Q: The target is a glutaredoxin domain-containing protein from Actinomycetota: MAARSDVSQDVATDNQLIMYSTPWCGYCRRLKSQMDRAGIPYTEIDITDDPESTAFVESVNGGNQTVPTVRLPDGRALTNPTLPQLTAALAATS

The starting nanobody, numbered sequentially along its chain, is: EVQLVESGGGVVQPGGSLRLSCVASRISIAGDMMAWYRQTPGNQRDWLATISNNGYIKYADSVKGRFTVSRDNAKNTVYLQMNSLRPEDTALYYCRDTFRGYWGQGTLVTVSS

Structure prediction before any mutation:
Amino acid sequence: MAARSDVSQDVATDNQLIMYSTPWCGYCRRLKSQMDRAGIPYTEIDITDDPESTAFVESVNGGNQTVPTVRLPDGRALTNPTLPQLTAALAATS
Amino acid sequence: EVQLVESGGGVVQPGGSLRLSCVASRISIAGDMMAWYRQTPGNQRDWLATISNNGYIKYADSVKGRFTVSRDNAKNTVYLQMNSLRPEDTALYYCRDTFRGYWGQGTLVTVSS
Repeated sequence: MAARSDVSQDVATDNQLIMYSTPWCGYCRRLKSQMDRAGIPYTEIDITDDPESTAFVESVNGGNQTVPTVRLPDGRALTNPTLPQLTAALAATS
Repeated sequence: EVQLVESGGGVVQPGGSLRLSCVASRISIAGDMMAWYRQTPGNQRDWLATISNNGYIKYADSVKGRFTVSRDNAKNTVYLQMNSLRPEDTALYYCRDTFRGYWGQGTLVTVSS
């Protein structure tokens, strides 16, 4: 019987900048555009119908599903940051 | 290498209780959002509960009121207390570190009379 692959890896993914979004979030599109222009690498996660990512966003926003919410590589979160706030926070983690 | 190891599974009667443990090695989970899932043969893993590093907890409707997730960061461990167990709770139970993407290998829970 073929078992499902159950692979766990602790390489690079937990050191990523993650932006939590929804498909129709205007602020999310603006922040993405700013990060792309600045050459800032990130992973976008759509929280729609994803209980893990929704729970994270709720956990840092007092129970609200506020997007964009950005998780820094060190695990801290910023809610709806400006690009300068984001870059300053990234510099502090190095 | 990094491992999540679940334990505490077994055979229990309907209405019974079990407490599952998930111990992490080679990483600290104190800063991580952790989750429990379960899987029956031929199906996708079902999300059950999530616990954040700051104490936020969310449950799937199917287990709310019966299951309780908790953590002990000093022991690098996450727990799932399962009460009022039903035959449909029979499954392989998995711990997951949601930030790092790790899965444990699972611990089997069988609820039968």

A: All structures and binding effects discussed here are predicted by computation, and none is measured.

Q: What happens with isoleucine in place of the binder's Met33?

A: Predicted affinity is far lower. Met33, in CDR1, rests against the target's Ala55 and Phe56, and the candidate has no reliable bound arrangement. Isoleucine is also hydrophobic, but its shorter, branched shape may fit this helix poorly.

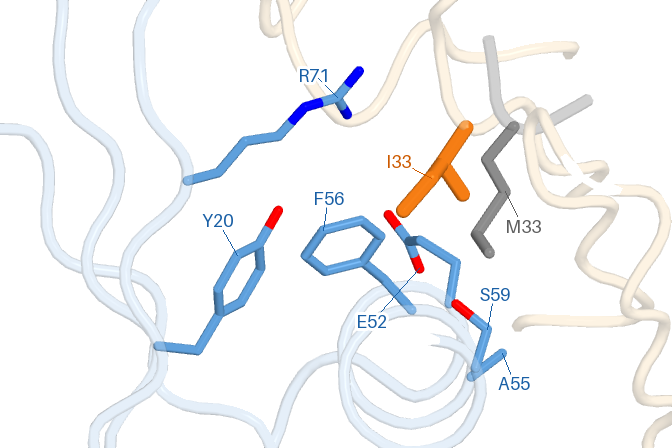
Isoleucine (orange) in place of Met33 (gray), with target Ala55 and Phe56 among the blue residues. Only one of the repeated predictions is pictured each time, with dashes for its possible hydrogen bonds; only those that persist from model to model count as bonds in the text.

Q: And tryptophan in place of Asn54, in CDR2?

A: This is predicted to impair binding severely. Asn54 hydrogen-bonds to the backbone of target Ser59. With tryptophan, no dependable complex emerges, perhaps because a bulky ring cannot reproduce the small amide's bond.

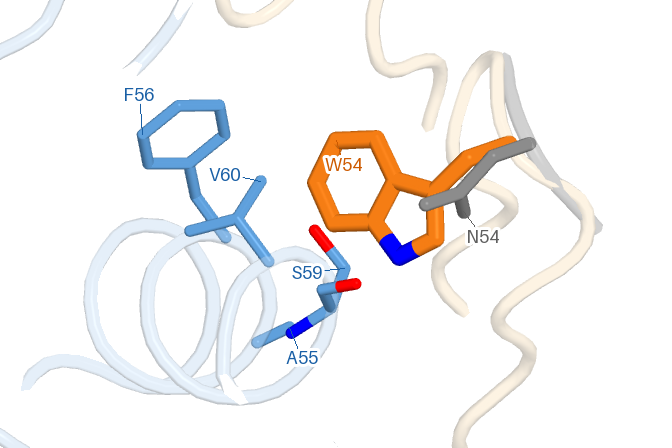
Tryptophan in place of Asn54, overlaid on the parent pose near target Ser59.

Q: How does phenylalanine in place of Met33 fare?

A: Predicted affinity drops a long way, and the binder's placement becomes uncertain. A rigid ring probably cannot settle against target Ala55 and Phe56 as flexible methionine does, so hydrophobicity alone seems insufficient.

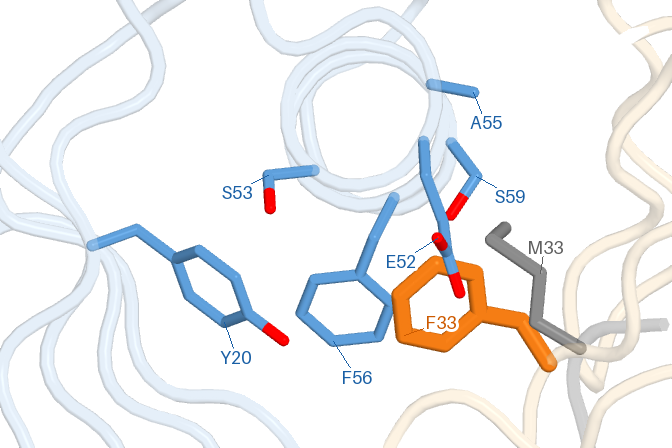
Phenylalanine in place of Met33, beside target Ala55 and Phe56.

Q: What about proline in place of Met33?

A: Predicted affinity is again much lower, with no trustworthy docking. Proline restricts the backbone and lacks methionine's reach toward target Ala55 and Phe56, and either could matter.

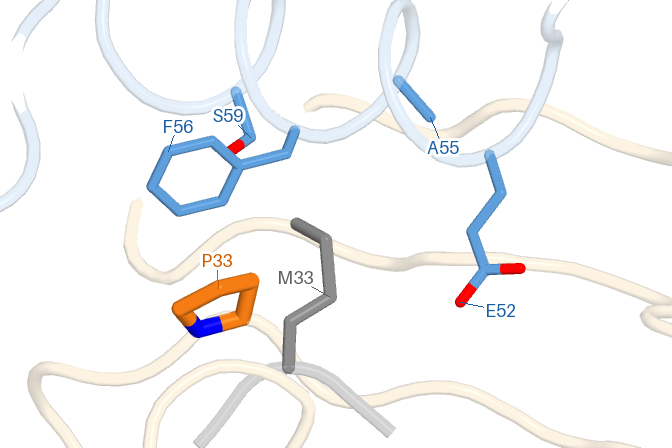
Proline in place of Met33, near target Ala55 and Phe56.

Q: In CDR3, what does glutamine in place of Gly101 do?

A: It is predicted to impair binding greatly. Gly101 only grazes target Val7 and Gln9, so lost contacts hardly explain why the candidate finds no clear pose. The loop may need glycine's small size or backbone freedom.

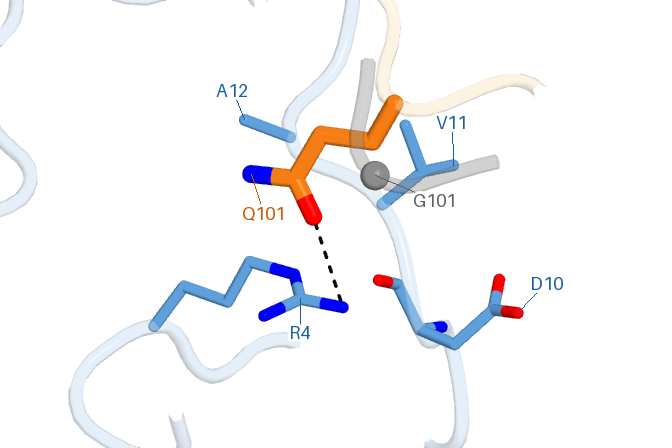
Glutamine in place of Gly101, near target Asp10, Val11 and Ala12.

Q: Suppose the binder has aspartate in place of Tyr56?

A: Predicted affinity is far lower. This CDR2 tyrosine lies across target Ala55, Glu58 and Ser59 and hydrogen-bonds to Glu58. Aspartate removes the ring and would bring negative charge near that glutamate, which may be why no convincing complex forms.

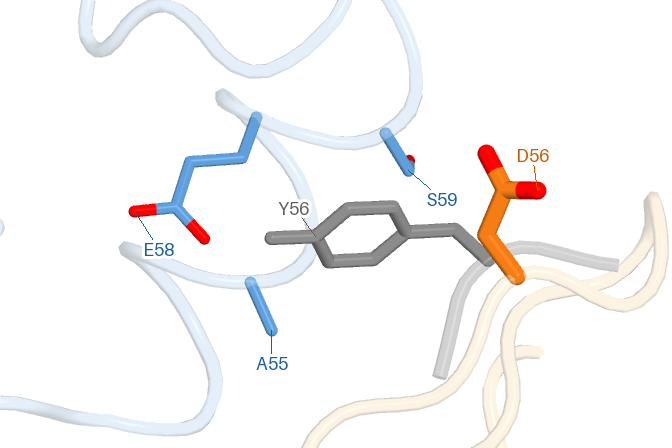
Aspartate in place of Tyr56, overlaid on the parent pose by target Ala55, Glu58 and Ser59.

Q: What comes of leucine in place of Arg96, in CDR3?

A: The replacement is predicted to impair binding heavily. Arg96 leans on target Glu52 and forms a salt bridge with it. Leucine offers that acid no charged partner, and the binding arrangement is left unresolved.

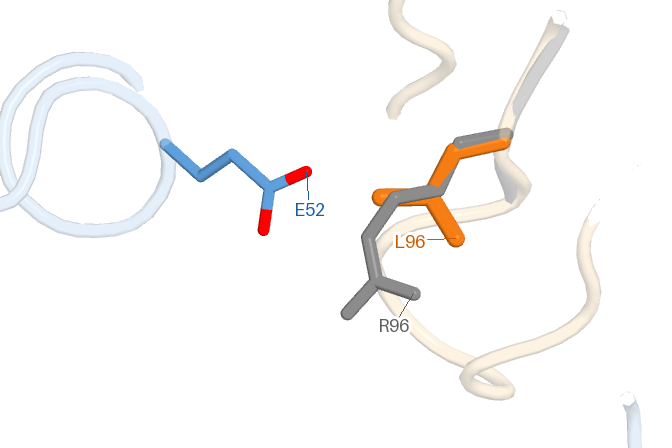
Leucine in place of Arg96, overlaid on the parent pose by target Glu52.

Q: And asparagine in place of Arg96?

A: Here too, predicted affinity is much lower and no pose is dependable. Asparagine is polar but short and neutral. Taken with leucine, this suggests that target Glu52 calls for arginine's charge, its reach, or both.

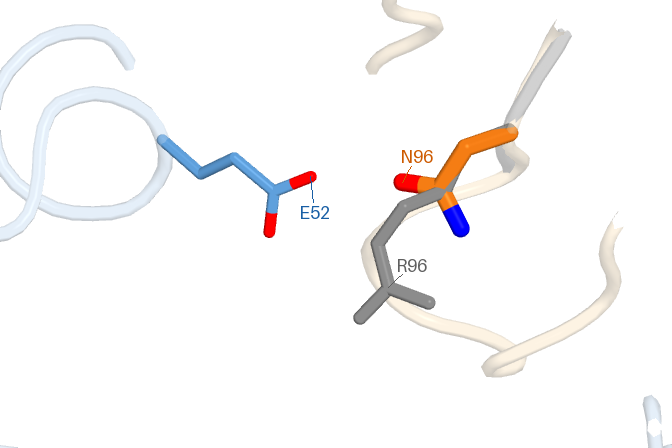
Asparagine in place of Arg96, overlaid on the parent pose by target Glu52.

Q: What is the effect of histidine in place of Ile27, in CDR1?

A: Predicted affinity is higher, and this candidate becomes the parent sequence. Neither residue makes lasting contact with the target, so direct interactions do not explain the gain. The binder does shift on the target, possibly through a change in loop shape.

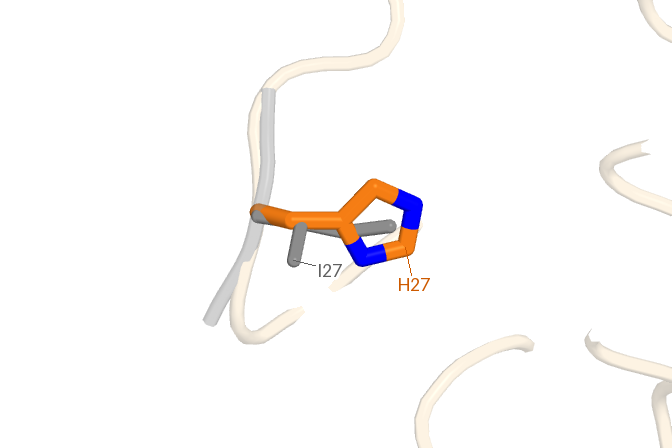
Histidine in place of Ile27, with the earlier binder overlaid on the new pose and no target residue near enough to draw.

Q: How about leucine in place of Arg96, tryptophan in place of Phe99 and asparagine in place of Gly101, together?

A: The combination is predicted to impair binding severely. In the parent sequence, Arg96 now hydrogen-bonds to the backbone of target Ser8 and Gln9 while keeping its salt bridge to Glu52. Phe99 pairs backbone to backbone with target Thr13 and Asp14 and lies against Arg71, while Gly101 brushes Ala12. The candidate has no credible pose. Losing the arginine could be enough, as it is in the starting design, but the three effects cannot be separated.

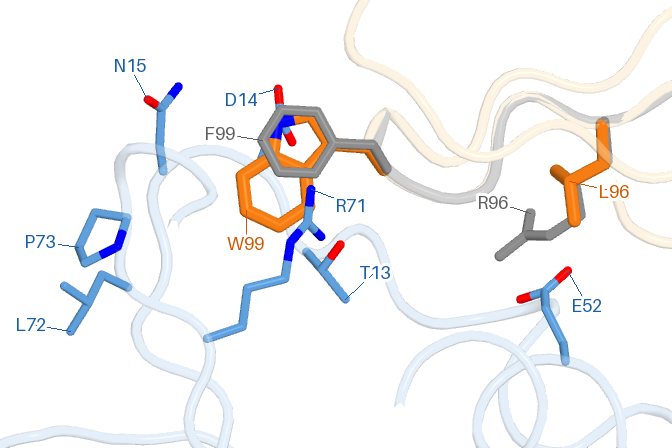
Leucine in place of Arg96 and tryptophan in place of Phe99, overlaid on the parent pose near target Thr13, Asp14, Glu52 and Arg71.

Q: What if CDR2 has alanine in place of Ser52, glycine in place of Asn54 and asparagine in place of Tyr56?

A: Predicted affinity falls sharply, and the docking is uncertain. Binder Ser52 only skims target Ser59, but Asn54 bonds to that residue's backbone, and Tyr56 covers the helix and bonds to target Glu58. Shrinking all three plausibly loosens the loop's hold, though no single replacement can be blamed.

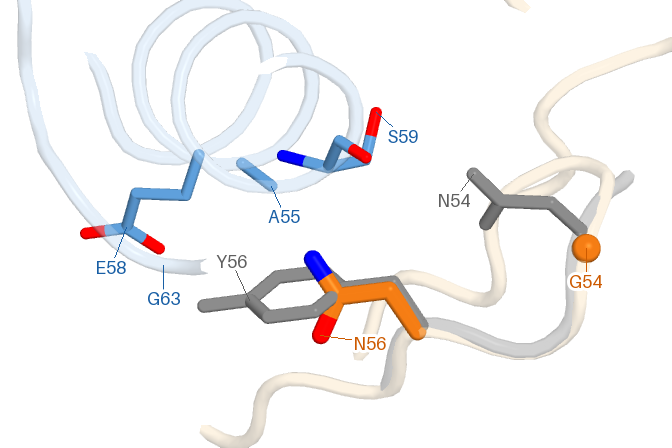
Glycine in place of Asn54 and asparagine in place of Tyr56, overlaid on the parent pose by target Ala55, Glu58 and Ser59.

Q: Consider proline in place of Met33, alanine in place of Ser52 and serine in place of Thr98. What follows?

A: Predicted affinity is lower. The binder shifts, and Pro33 touches target Phe56 but misses Ala55. Ala52 still skims target Ser59. In CDR3, Ser98 keeps threonine's packing with target Glu52 and adds a hydrogen bond to it. However, Arg96 stops packing against that glutamate, and Phe99 loses its backbone pairing with target Thr13 and Asp14. These losses seem to outweigh the new bond.

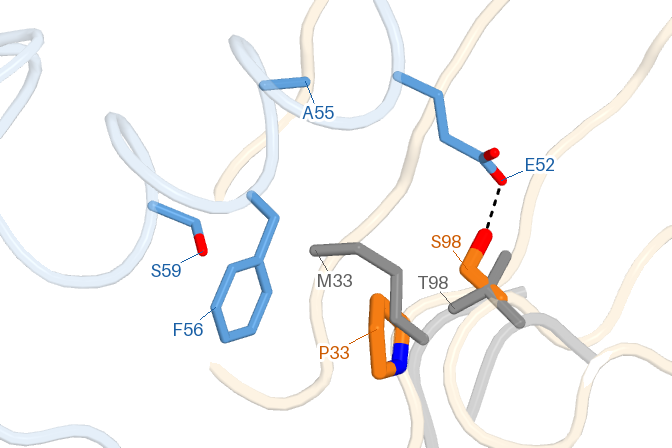
Proline in place of Met33 and serine in place of Thr98, near target Glu52, Ala55 and Phe56.

Q: What about aspartate in place of Ser52, tyrosine in place of Arg96 and leucine in place of Phe99?

A: Together they are predicted to impair binding greatly, leaving no reliable complex. Tyrosine cannot supply the salt bridge to target Glu52, leucine removes the ring beside target Arg71, and aspartate adds charge near an already acidic helix. Any of these could contribute.

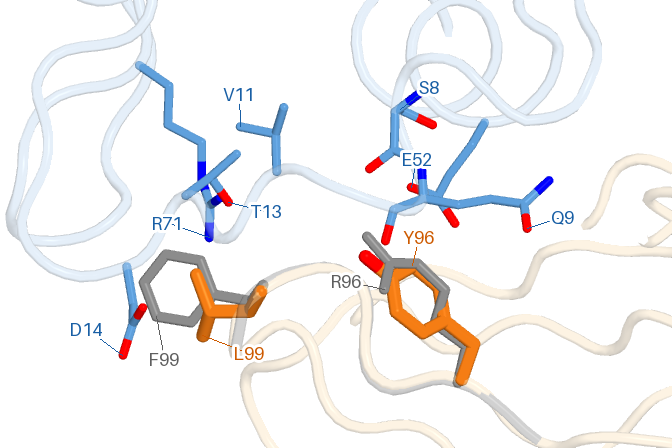
Tyrosine in place of Arg96 and leucine in place of Phe99, overlaid on the parent pose near target Gln9, Asp14, Glu52 and Arg71.

Q: How does serine in place of Thr98 do alone?

A: It is predicted to improve binding and joins His27 in the parent sequence. Threonine only presses against target Glu52, whereas serine hydrogen-bonds to it, although Arg96 gives up its packing there. Without the methyl group, the hydroxyl may turn more freely toward the carboxylate.

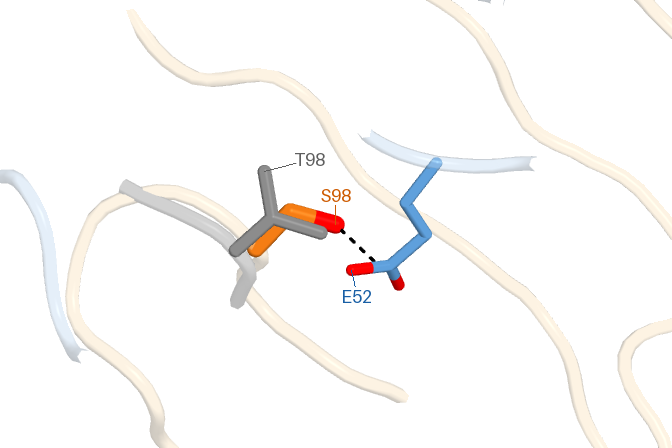
Serine in place of Thr98, beside target Glu52.

Q: And proline in place of Met33 in this parent sequence?

A: Predicted affinity is far lower. Met33 here rests on target Phe56, and with proline the placement becomes unreliable. The earlier candidate with Pro33 and Ser98 differs only in having Ala52, yet it keeps a pose, and the contacts do not explain why.

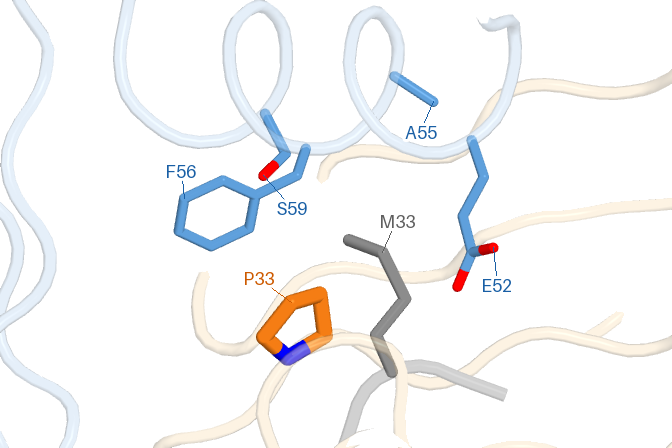
Proline in place of Met33, near target Glu52, Ala55 and Phe56.

Q: What results from alanine in place of Ser52, aspartate in place of Asn53 and threonine in place of Ile57?

A: Predicted affinity is higher, and all three CDR2 replacements enter the parent sequence. Ala52 grazes target Ser59 just as serine does, and binder positions 53 and 57 make no consistent contact before or after. Met33 regains its packing on target Ala55, so the benefit may be indirect. It cannot be assigned to any one replacement.

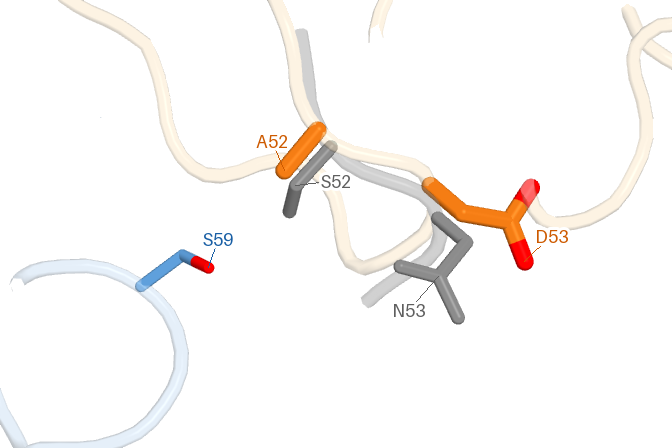
Alanine in place of Ser52 and aspartate in place of Asn53, with target Ser59.

Q: What does histidine in place of Tyr56 do?

A: It is predicted to impair binding. Histidine keeps the packing on target Ala55, Glu58 and Ser59 and the hydrogen bond to Glu58, so the contacts give no clear reason. Its smaller ring may cover the helix less well.

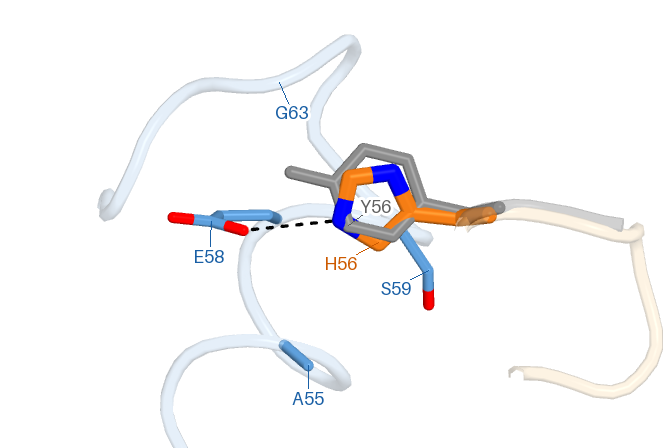
Histidine in place of Tyr56, against target Ala55, Glu58 and Ser59.

Q: And arginine in place of the binder's Lys58, in CDR2?

A: Predicted affinity is essentially unchanged, so the parent sequence keeps lysine. Both residues lie against target Ala55 and form a salt bridge with Glu58. Arginine also reaches target Thr54, but Phe99 loses a backbone hydrogen bond to target Thr13, and these changes may offset each other.

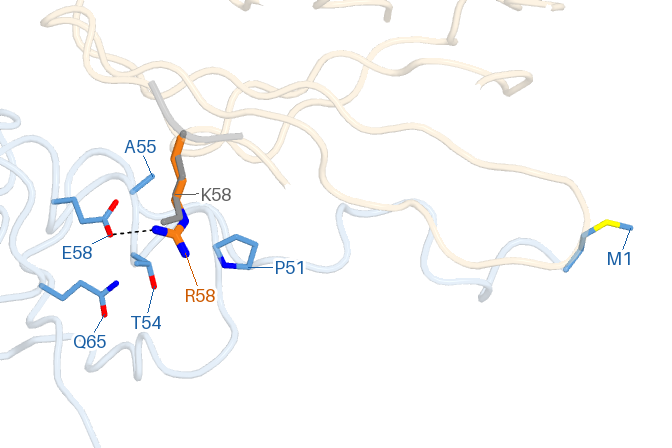
Arginine in place of Lys58, near target Thr54, Ala55 and Glu58.

Q: Which design is best overall?

A: It is the one carrying His27, Ala52, Asp53, Thr57 and Ser98. Its predicted affinity is far higher than the starting design's, though confidence in its interface is only moderate. Its sequence is: EVQLVESGGGVVQPGGSLRLSCVASRHSIAGDMMAWYRQTPGNQRDWLATIADNGYTKYADSVKGRFTVSRDNAKNTVYLQMNSLRPEDTALYYCRDSFRGYWGQGTLVTVSS

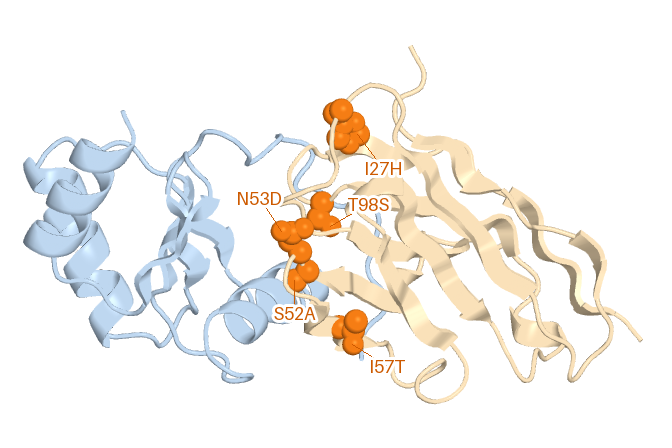
The final complex, with the target pale blue, the binder pale orange and the changed side chains as orange spheres.

Q: What does this target want from a binder?

A: The predictions favor polar partners for two glutamates on the target's helix. Glu52 takes a salt bridge from binder Arg96 and hydrogen bonds from Tyr37 and the small Ser98. Glu58 takes a hydrogen bond from binder Tyr56 and a positive charge, lysine or arginine, from position 58.

Around these, the binder's flexible Met33 covers target Ala55 and Phe56, Thr50 also meets Ala55, Trp47 rests on Pro51, and the small amide of Asn54 bonds to the backbone of Ser59. Binder Phe99 lies against target Phe56 and Arg71 while its backbone pairs with Thr13 and Asp14, though its ring is never tested alone.

In the binder, the predictions argue against branched or rigid residues at 33, bulk at 54, smaller or acidic residues at 56, uncharged ones at 96, and larger ones in place of Gly101. They favor keeping these residues while refining the loop positions around them, including some that never touch the target.